Nanobody mutants against a bacterial pathogenicity locus protein

The target was a bacterial protein annotated as "Pathogenicity locus", or possibly one domain of it.

Target sequence: MPRAPAALPRDVAAELLRIPGIGRAMAGDLHALGIRRVADLVEADPQVLYERLCRLSGARQDPCVLYTFRCAVYFSRHTAHDPELLKWWNWKDRT

The site combined the target's N-terminal loop, M1 to P9, with a mostly helical surface. That surface included G28, D29, H31, A32 and L33 from one helix, R52, L53, L56 and S57 from another, and the loop residues R36 and Q61. The binder was a 117-residue nanobody, numbered sequentially along its chain, as was the target.

Starting nanobody: QLQLVESGGGLVQAGGSLRLSCTASGSALAMGWFRQGPGKEREFVAYITLIGGETYYADSVKGRFTISRDNAKNTLYLQMNSLKSEDTAVYYCAAIATVGFWQPNVWGKGTRVTVSS

The two are predicted to dock like this:
Amino acid sequence: MPRAPAALPRDVAAELLRIPGIGRAMAGDLHALGIRRVADLVEADPQVLYERLCRLSGARQDPCVLYTFRCAVYFSRHTAHDPELLKWWNWKDRT
Amino acid sequence: QLQLVESGGGLVQAGGSLRLSCTASGSALAMGWFRQGPGKEREFVAYITLIGGETYYADSVKGRFTISRDNAKNTLYLQMNSLKSEDTAVYYCAAIATVGFWQPNVWGKGTRVTVSS
């Protein structure tokens, strides 16, 4: 497939890459969900984000995506963070 | 499987307008338009995100082209105004349909636009 880049806007990438566990690919997923800045996650529901992403893609996504969204929402809601809660894999059994 | 079907291409005089349509059979993360002119590589034109509705354009078309979507009809549009001969190309509808892969991975067959002087 020929490569035709549709790069993330620089300001969106700069914001979303601040989030623990969010690389360029996942930043694109958040962008598709209407998230442009960390502040947009403050009132987001990670389960709703996950369900929308599954619907947009037409397939159930790896649960690690949901754990990463939980971590991202936590990150957005606090100015000081517990270092253990910045590890997305610790969000398997937390909400 | 997501399918994309373009329409609306044709012959138009320079300075004229055309509206392209792309009907999608399902959902995607983002949809957009690419084009391939004679002897050129396929190039980005515009895209829109499906939930946020954010739009992005190549510099060569800013101010002349407008991308939009009708969610009820699951249809993507490209309004092309002030057309120039260099806009002559096959225009492809494309979608980003795979989570974790921010690249177009579903393509239509294309619709030809010819701008005559």

All structures and outcomes here were computed predictions, and none was measured at the bench. Each mutant was made from the best design so far, called the parent, and compared with it.

1. G100Q was predicted to be harmful. In the parent, the backbone of this CDR3 glycine formed a hydrogen bond with target D29, whereas the mutant could not be placed on the target with confidence. Glycine lets a backbone approach closely and bend unusually, so glutamine may have crowded the site or reshaped the loop. Glycine was kept.

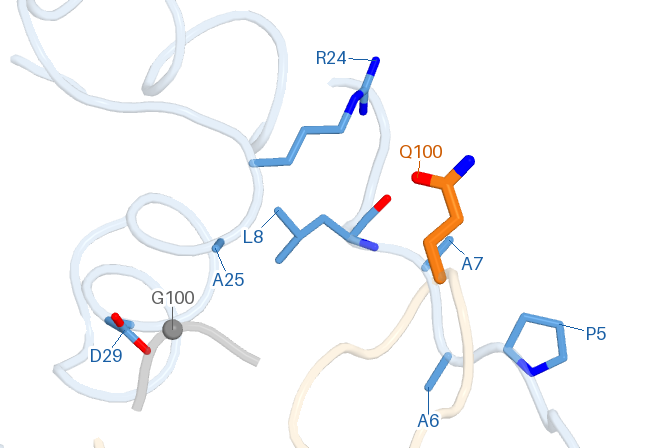
G100Q laid onto the parent's pose, with the old residue gray, the new side chain orange and target residues, including L8, A25 and D29, blue. The close-ups each come from a single predicted structure, whose polar contacts are dashed; the text follows the consensus of the predictions, so the two can differ.

2. S27E was predicted to bind worse and was dropped. The CDR1 serine had rested against target L56, and with glutamate no reliable binding position emerged. A longer side chain may have fitted poorly beside that leucine, which offered nothing to pair with a charge.

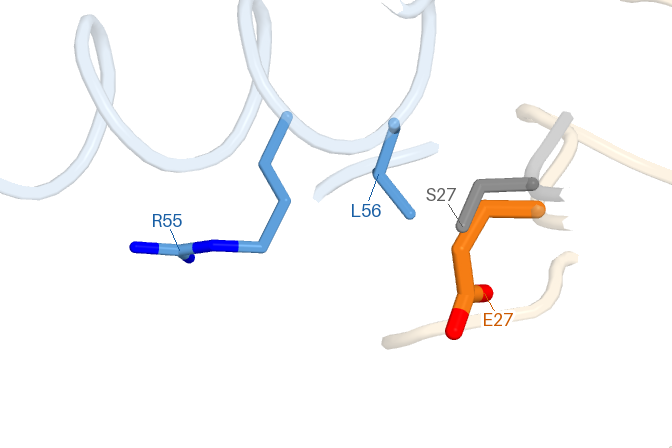
S27E beside target R55 and L56.

3. N105I was computed to be unfavorable, so asparagine stayed. This CDR3 residue had no consistent contact with the target in the parent, yet the mutant's placement became uncertain. The contacts did not explain the result.

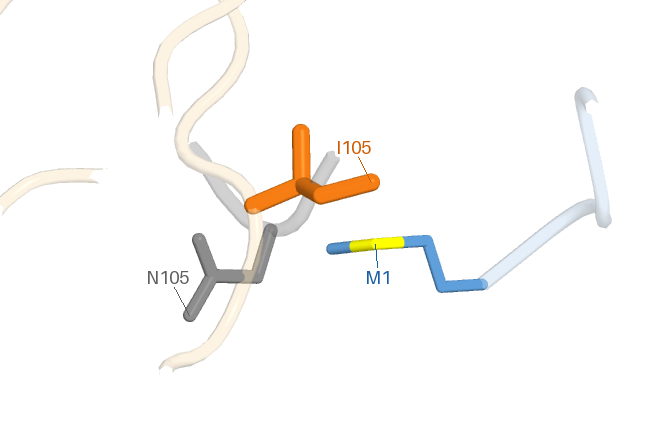
N105I laid onto the parent's pose, near target M1.

4. S27R weakened predicted binding and was set aside. The serine's contact with target L56 gave way to a complex that could not be modelled confidently. Since both charges had now fared worse here, side-chain size seemed a likelier cause than the sign of the charge.

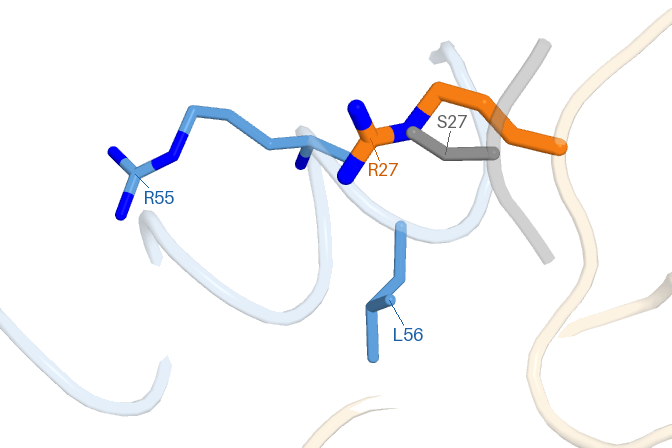
S27R beside target R55 and L56.

5. A97T was predicted to be helpful, and this mutant became the parent. Both alanine and threonine only grazed target S57. Elsewhere, binder F44 gained contact with target P5, while binder F34 lost contact with target A4. The branched threonine may have adjusted the shape of CDR3, but its own contacts gave no clear reason for the gain.

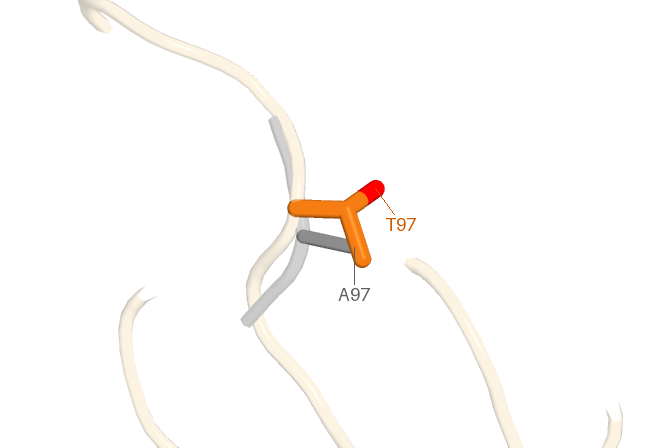
A97T, with no target residue close enough to be drawn.

6. Y47T was expected to be a much weaker binder and was not kept. The tyrosine, just ahead of CDR2, had lain against target A6 and H31 and formed a hydrogen bond with that histidine. The mutant had no dependable placement. Threonine retained a hydroxyl but probably lacked the reach and ring surface to bridge the target's loop and helix.

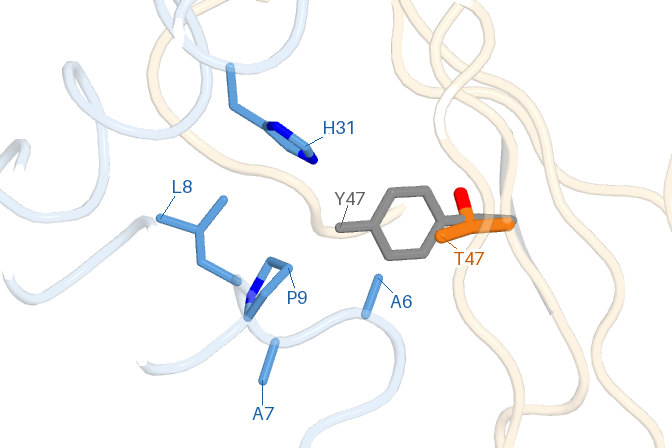
Y47T laid onto the parent's pose, with target A6 to P9 and H31.

7. P104F was predicted to bind far better and was carried forward with A97T. The CDR3 proline had only brushed target P5, whereas phenylalanine rested on target A6 and made a backbone-to-backbone hydrogen bond with target A4. Proline has no backbone NH and restricts the chain, so removing it may have mattered as much as adding the aromatic ring. Binder F34 shifted from target P5 to A4, and binder Y47 gained a hydrogen bond to the backbone of target A7. Binder Y56 traded target H31 for A7, and binder F44 left target P5.

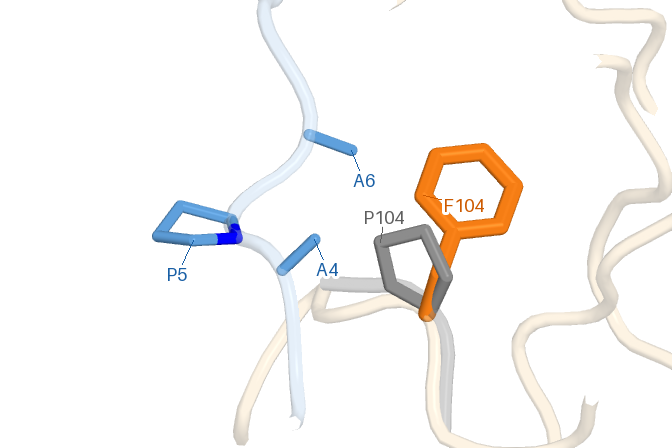
P104F beside target A4, P5 and A6.

8. A28P was computed to be strongly unfavorable, and the parent stood. Alanine had lightly touched target L56, but proline made no lasting contact. Neighboring binder L29 lost target L53 and S57, and binder Y47 lost its bond to target A7. New contacts from binder Y47 to target P9, and from binder Y56 to target V12 and H31, did not compensate. Proline may have bent CDR1 away from the helix.

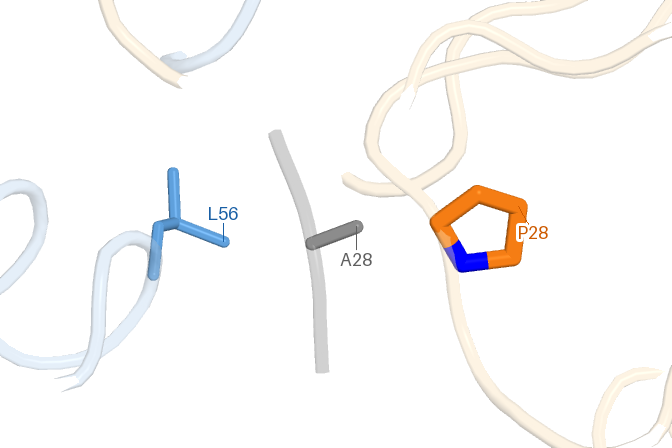
A28P near target L56.

9. L29Y made predicted binding much weaker and was rejected. The CDR1 leucine had nestled among target A32, L53, L56 and S57, while the mutant found no convincing position. This largely nonpolar patch between the helices probably had too little room for a rigid ring tipped with a hydroxyl.

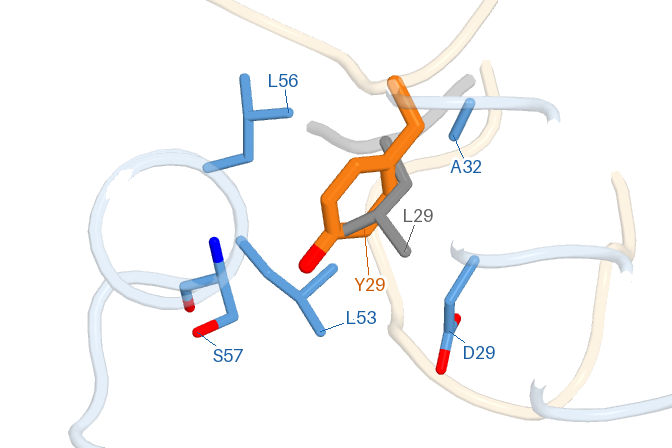
L29Y among target D29, A32, L53, L56 and S57.

10. W102N was predicted to be very harmful, so tryptophan stayed. This CDR3 residue had contacted target A6, L8, G28, H31 and A32, with hydrogen bonds to the backbone of target A6 and A7. With asparagine, the binding arrangement was uncertain. A small polar amide presumably could not fill the space between the target's loop and helix.

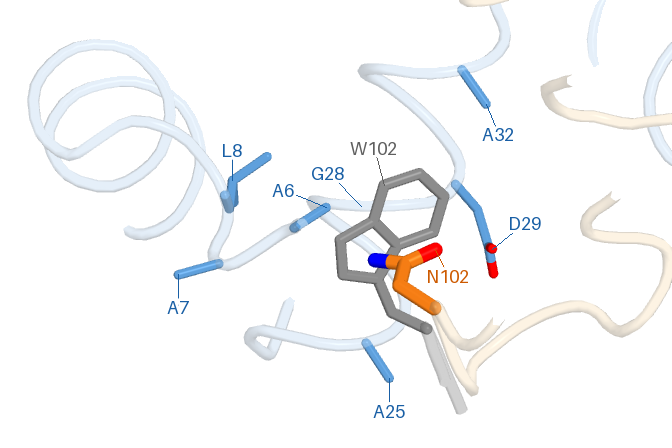
W102N among target A6, A7, L8, G28 and A32.

11. T98P was predicted to bind much worse and was discarded. Threonine had skimmed target R3, and proline skimmed target D29 instead. Farther off, binder L29 lost target S57 and binder I51 lost target R52. The local contacts were too faint to explain so large a drop, though proline may have distorted CDR3 and shifted the other loops.

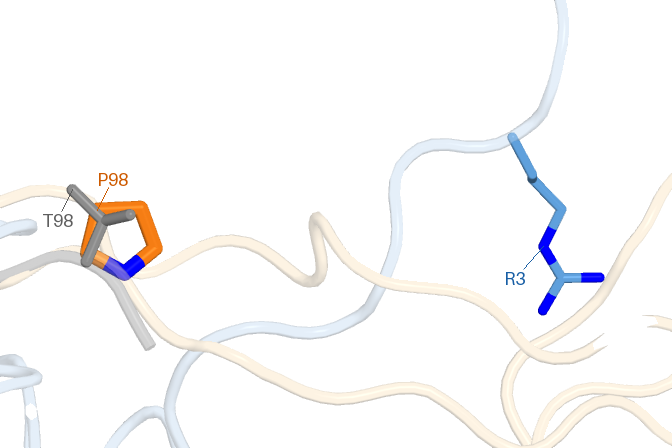
T98P near target R3.

12. S27I was expected to be a far weaker binder, and serine was retained. Isoleucine pressed against target L56, where serine had only grazed target R55 and L56, but binder W102 lost its hydrogen bond to the backbone of target A7. As with glutamate and arginine, extra bulk here may have disturbed how the nanobody sat.

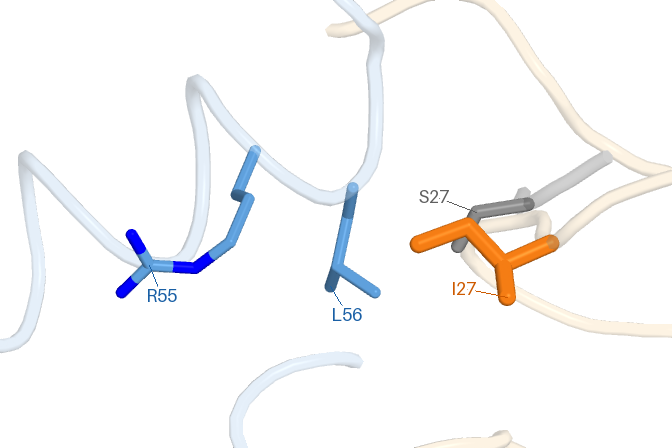
S27I beside target R55 and L56.

13. T49Q was computed to be highly unfavorable and went no further. The CDR2 threonine had sat against target H31 and A32, and the mutant could not be positioned reliably. Glutamine was probably too long for such a close approach to the helix.

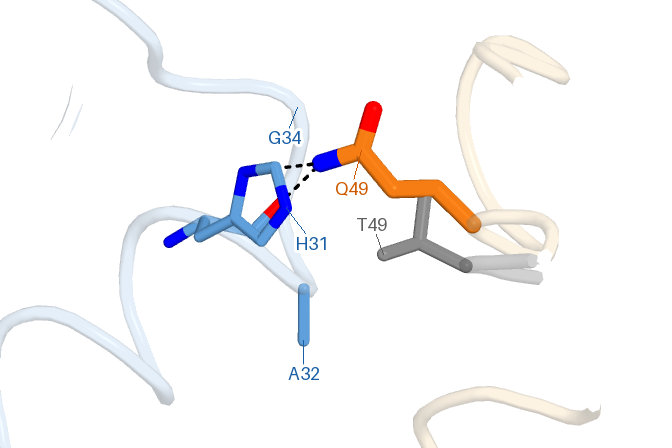
T49Q beside target H31, A32 and G34.

14. V99I was predicted to bind far worse, leaving the parent unchanged. Isoleucine kept valine's contacts with target L53 and Q61 and added target S57, but binder L29 lost both L53 and S57. Binder Y47 and Y56 changed contacts as they had with A28P, including the loss of the bond to target A7. The extra carbon may have displaced binder L29 from a tightly shared patch.

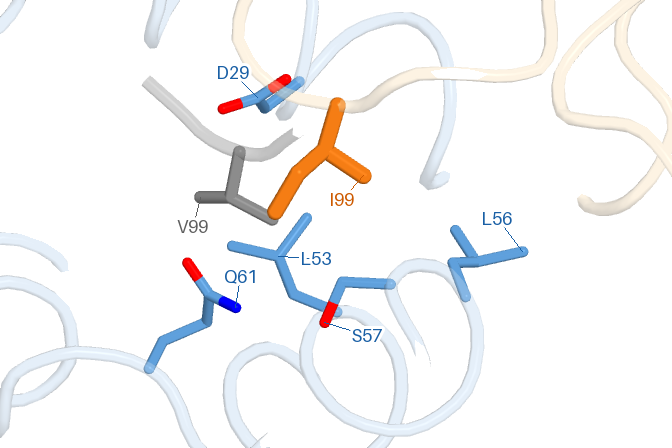
V99I among target D29, L53, L56, S57 and Q61.

15. W102Y greatly weakened predicted binding and was dropped. Tryptophan's contacts across the target's N-terminal loop and adjacent helix gave way to an uncertain complex. Together with W102N, this suggested that an aromatic ring alone was not enough, and that the site favored the indole's breadth and perhaps its NH donor.

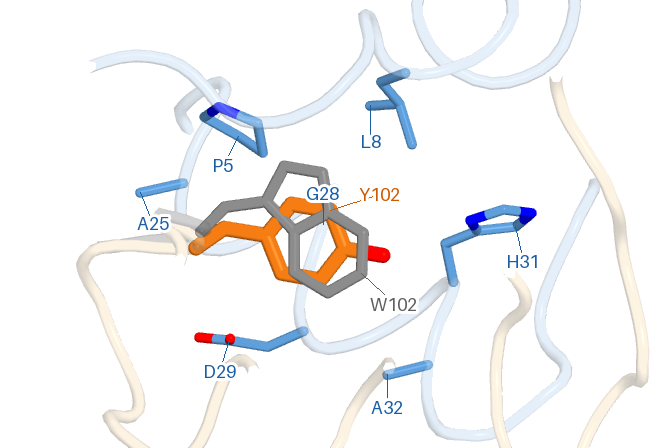
W102Y among target L8, A25, G28, H31 and A32.

16. Y56L was predicted to bind better and was kept. The binder's tyrosine, at the end of CDR2, had contacted target A7, L8 and P9, and leucine retained A7 and P9. Elsewhere, binder T98 gained a hydrogen bond to target R3. The smaller nonpolar side chain may have let the target's loop settle more comfortably along the nanobody.

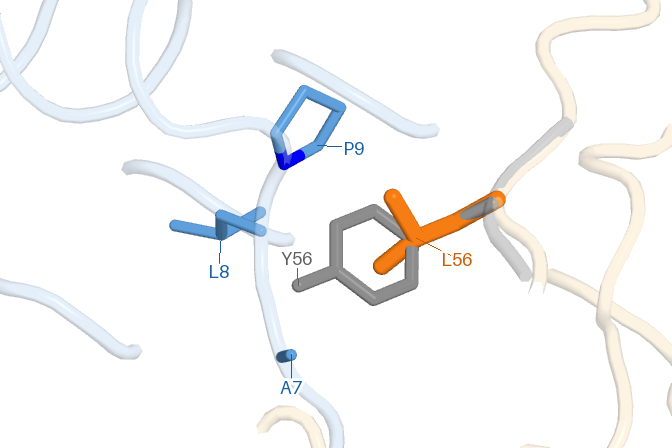
Binder edit Y56L beside target A7, L8 and P9.

The best design overall was Y56L/A97T/P104F. It was predicted to bind far better than the starting nanobody, and its interface was modelled with confidence.

Final nanobody: QLQLVESGGGLVQAGGSLRLSCTASGSALAMGWFRQGPGKEREFVAYITLIGGETLYADSVKGRFTISRDNAKNTLYLQMNSLKSEDTAVYYCAAITTVGFWQFNVWGKGTRVTVSS

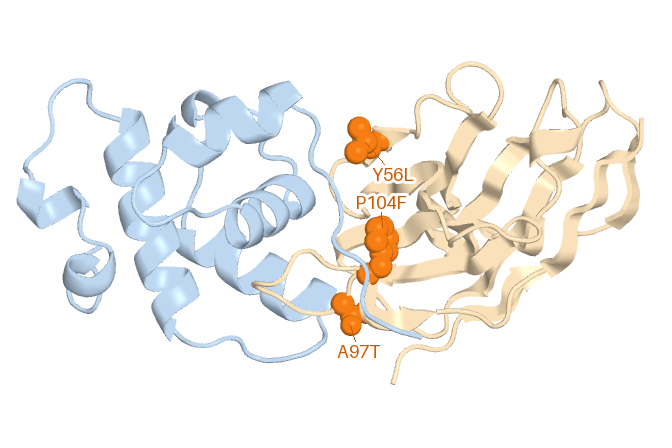
The whole final complex, with the target pale blue, the binder pale orange and the side chains changed by Y56L/A97T/P104F as orange spheres.

The predictions favored a binder that held the target's N-terminal loop by its backbone while fitting closely against the helices. Binder W102 and Y47 bridged these surfaces with large aromatic side chains capable of hydrogen bonding. Along the loop, the preferred binder residues were phenylalanine at 104, with its backbone paired to target A4, and leucine at 56, against target A7 and P9. Threonine was favored over alanine at binder 97 despite little direct contact.

Against the helices, the predictions favored compact binder residues: L29 and V99 on the nonpolar patch around target L53, T49 against target H31 and A32, and G100 beside target D29. Binder I51 added packing and binder E54 formed a salt bridge with target R36, though neither was varied. The changes to avoid, by these predictions, were added bulk at binder 27, 29, 49, 99 or 100, smaller side chains at 47 or 102, proline at 28, 98 or 104, and isoleucine at 105.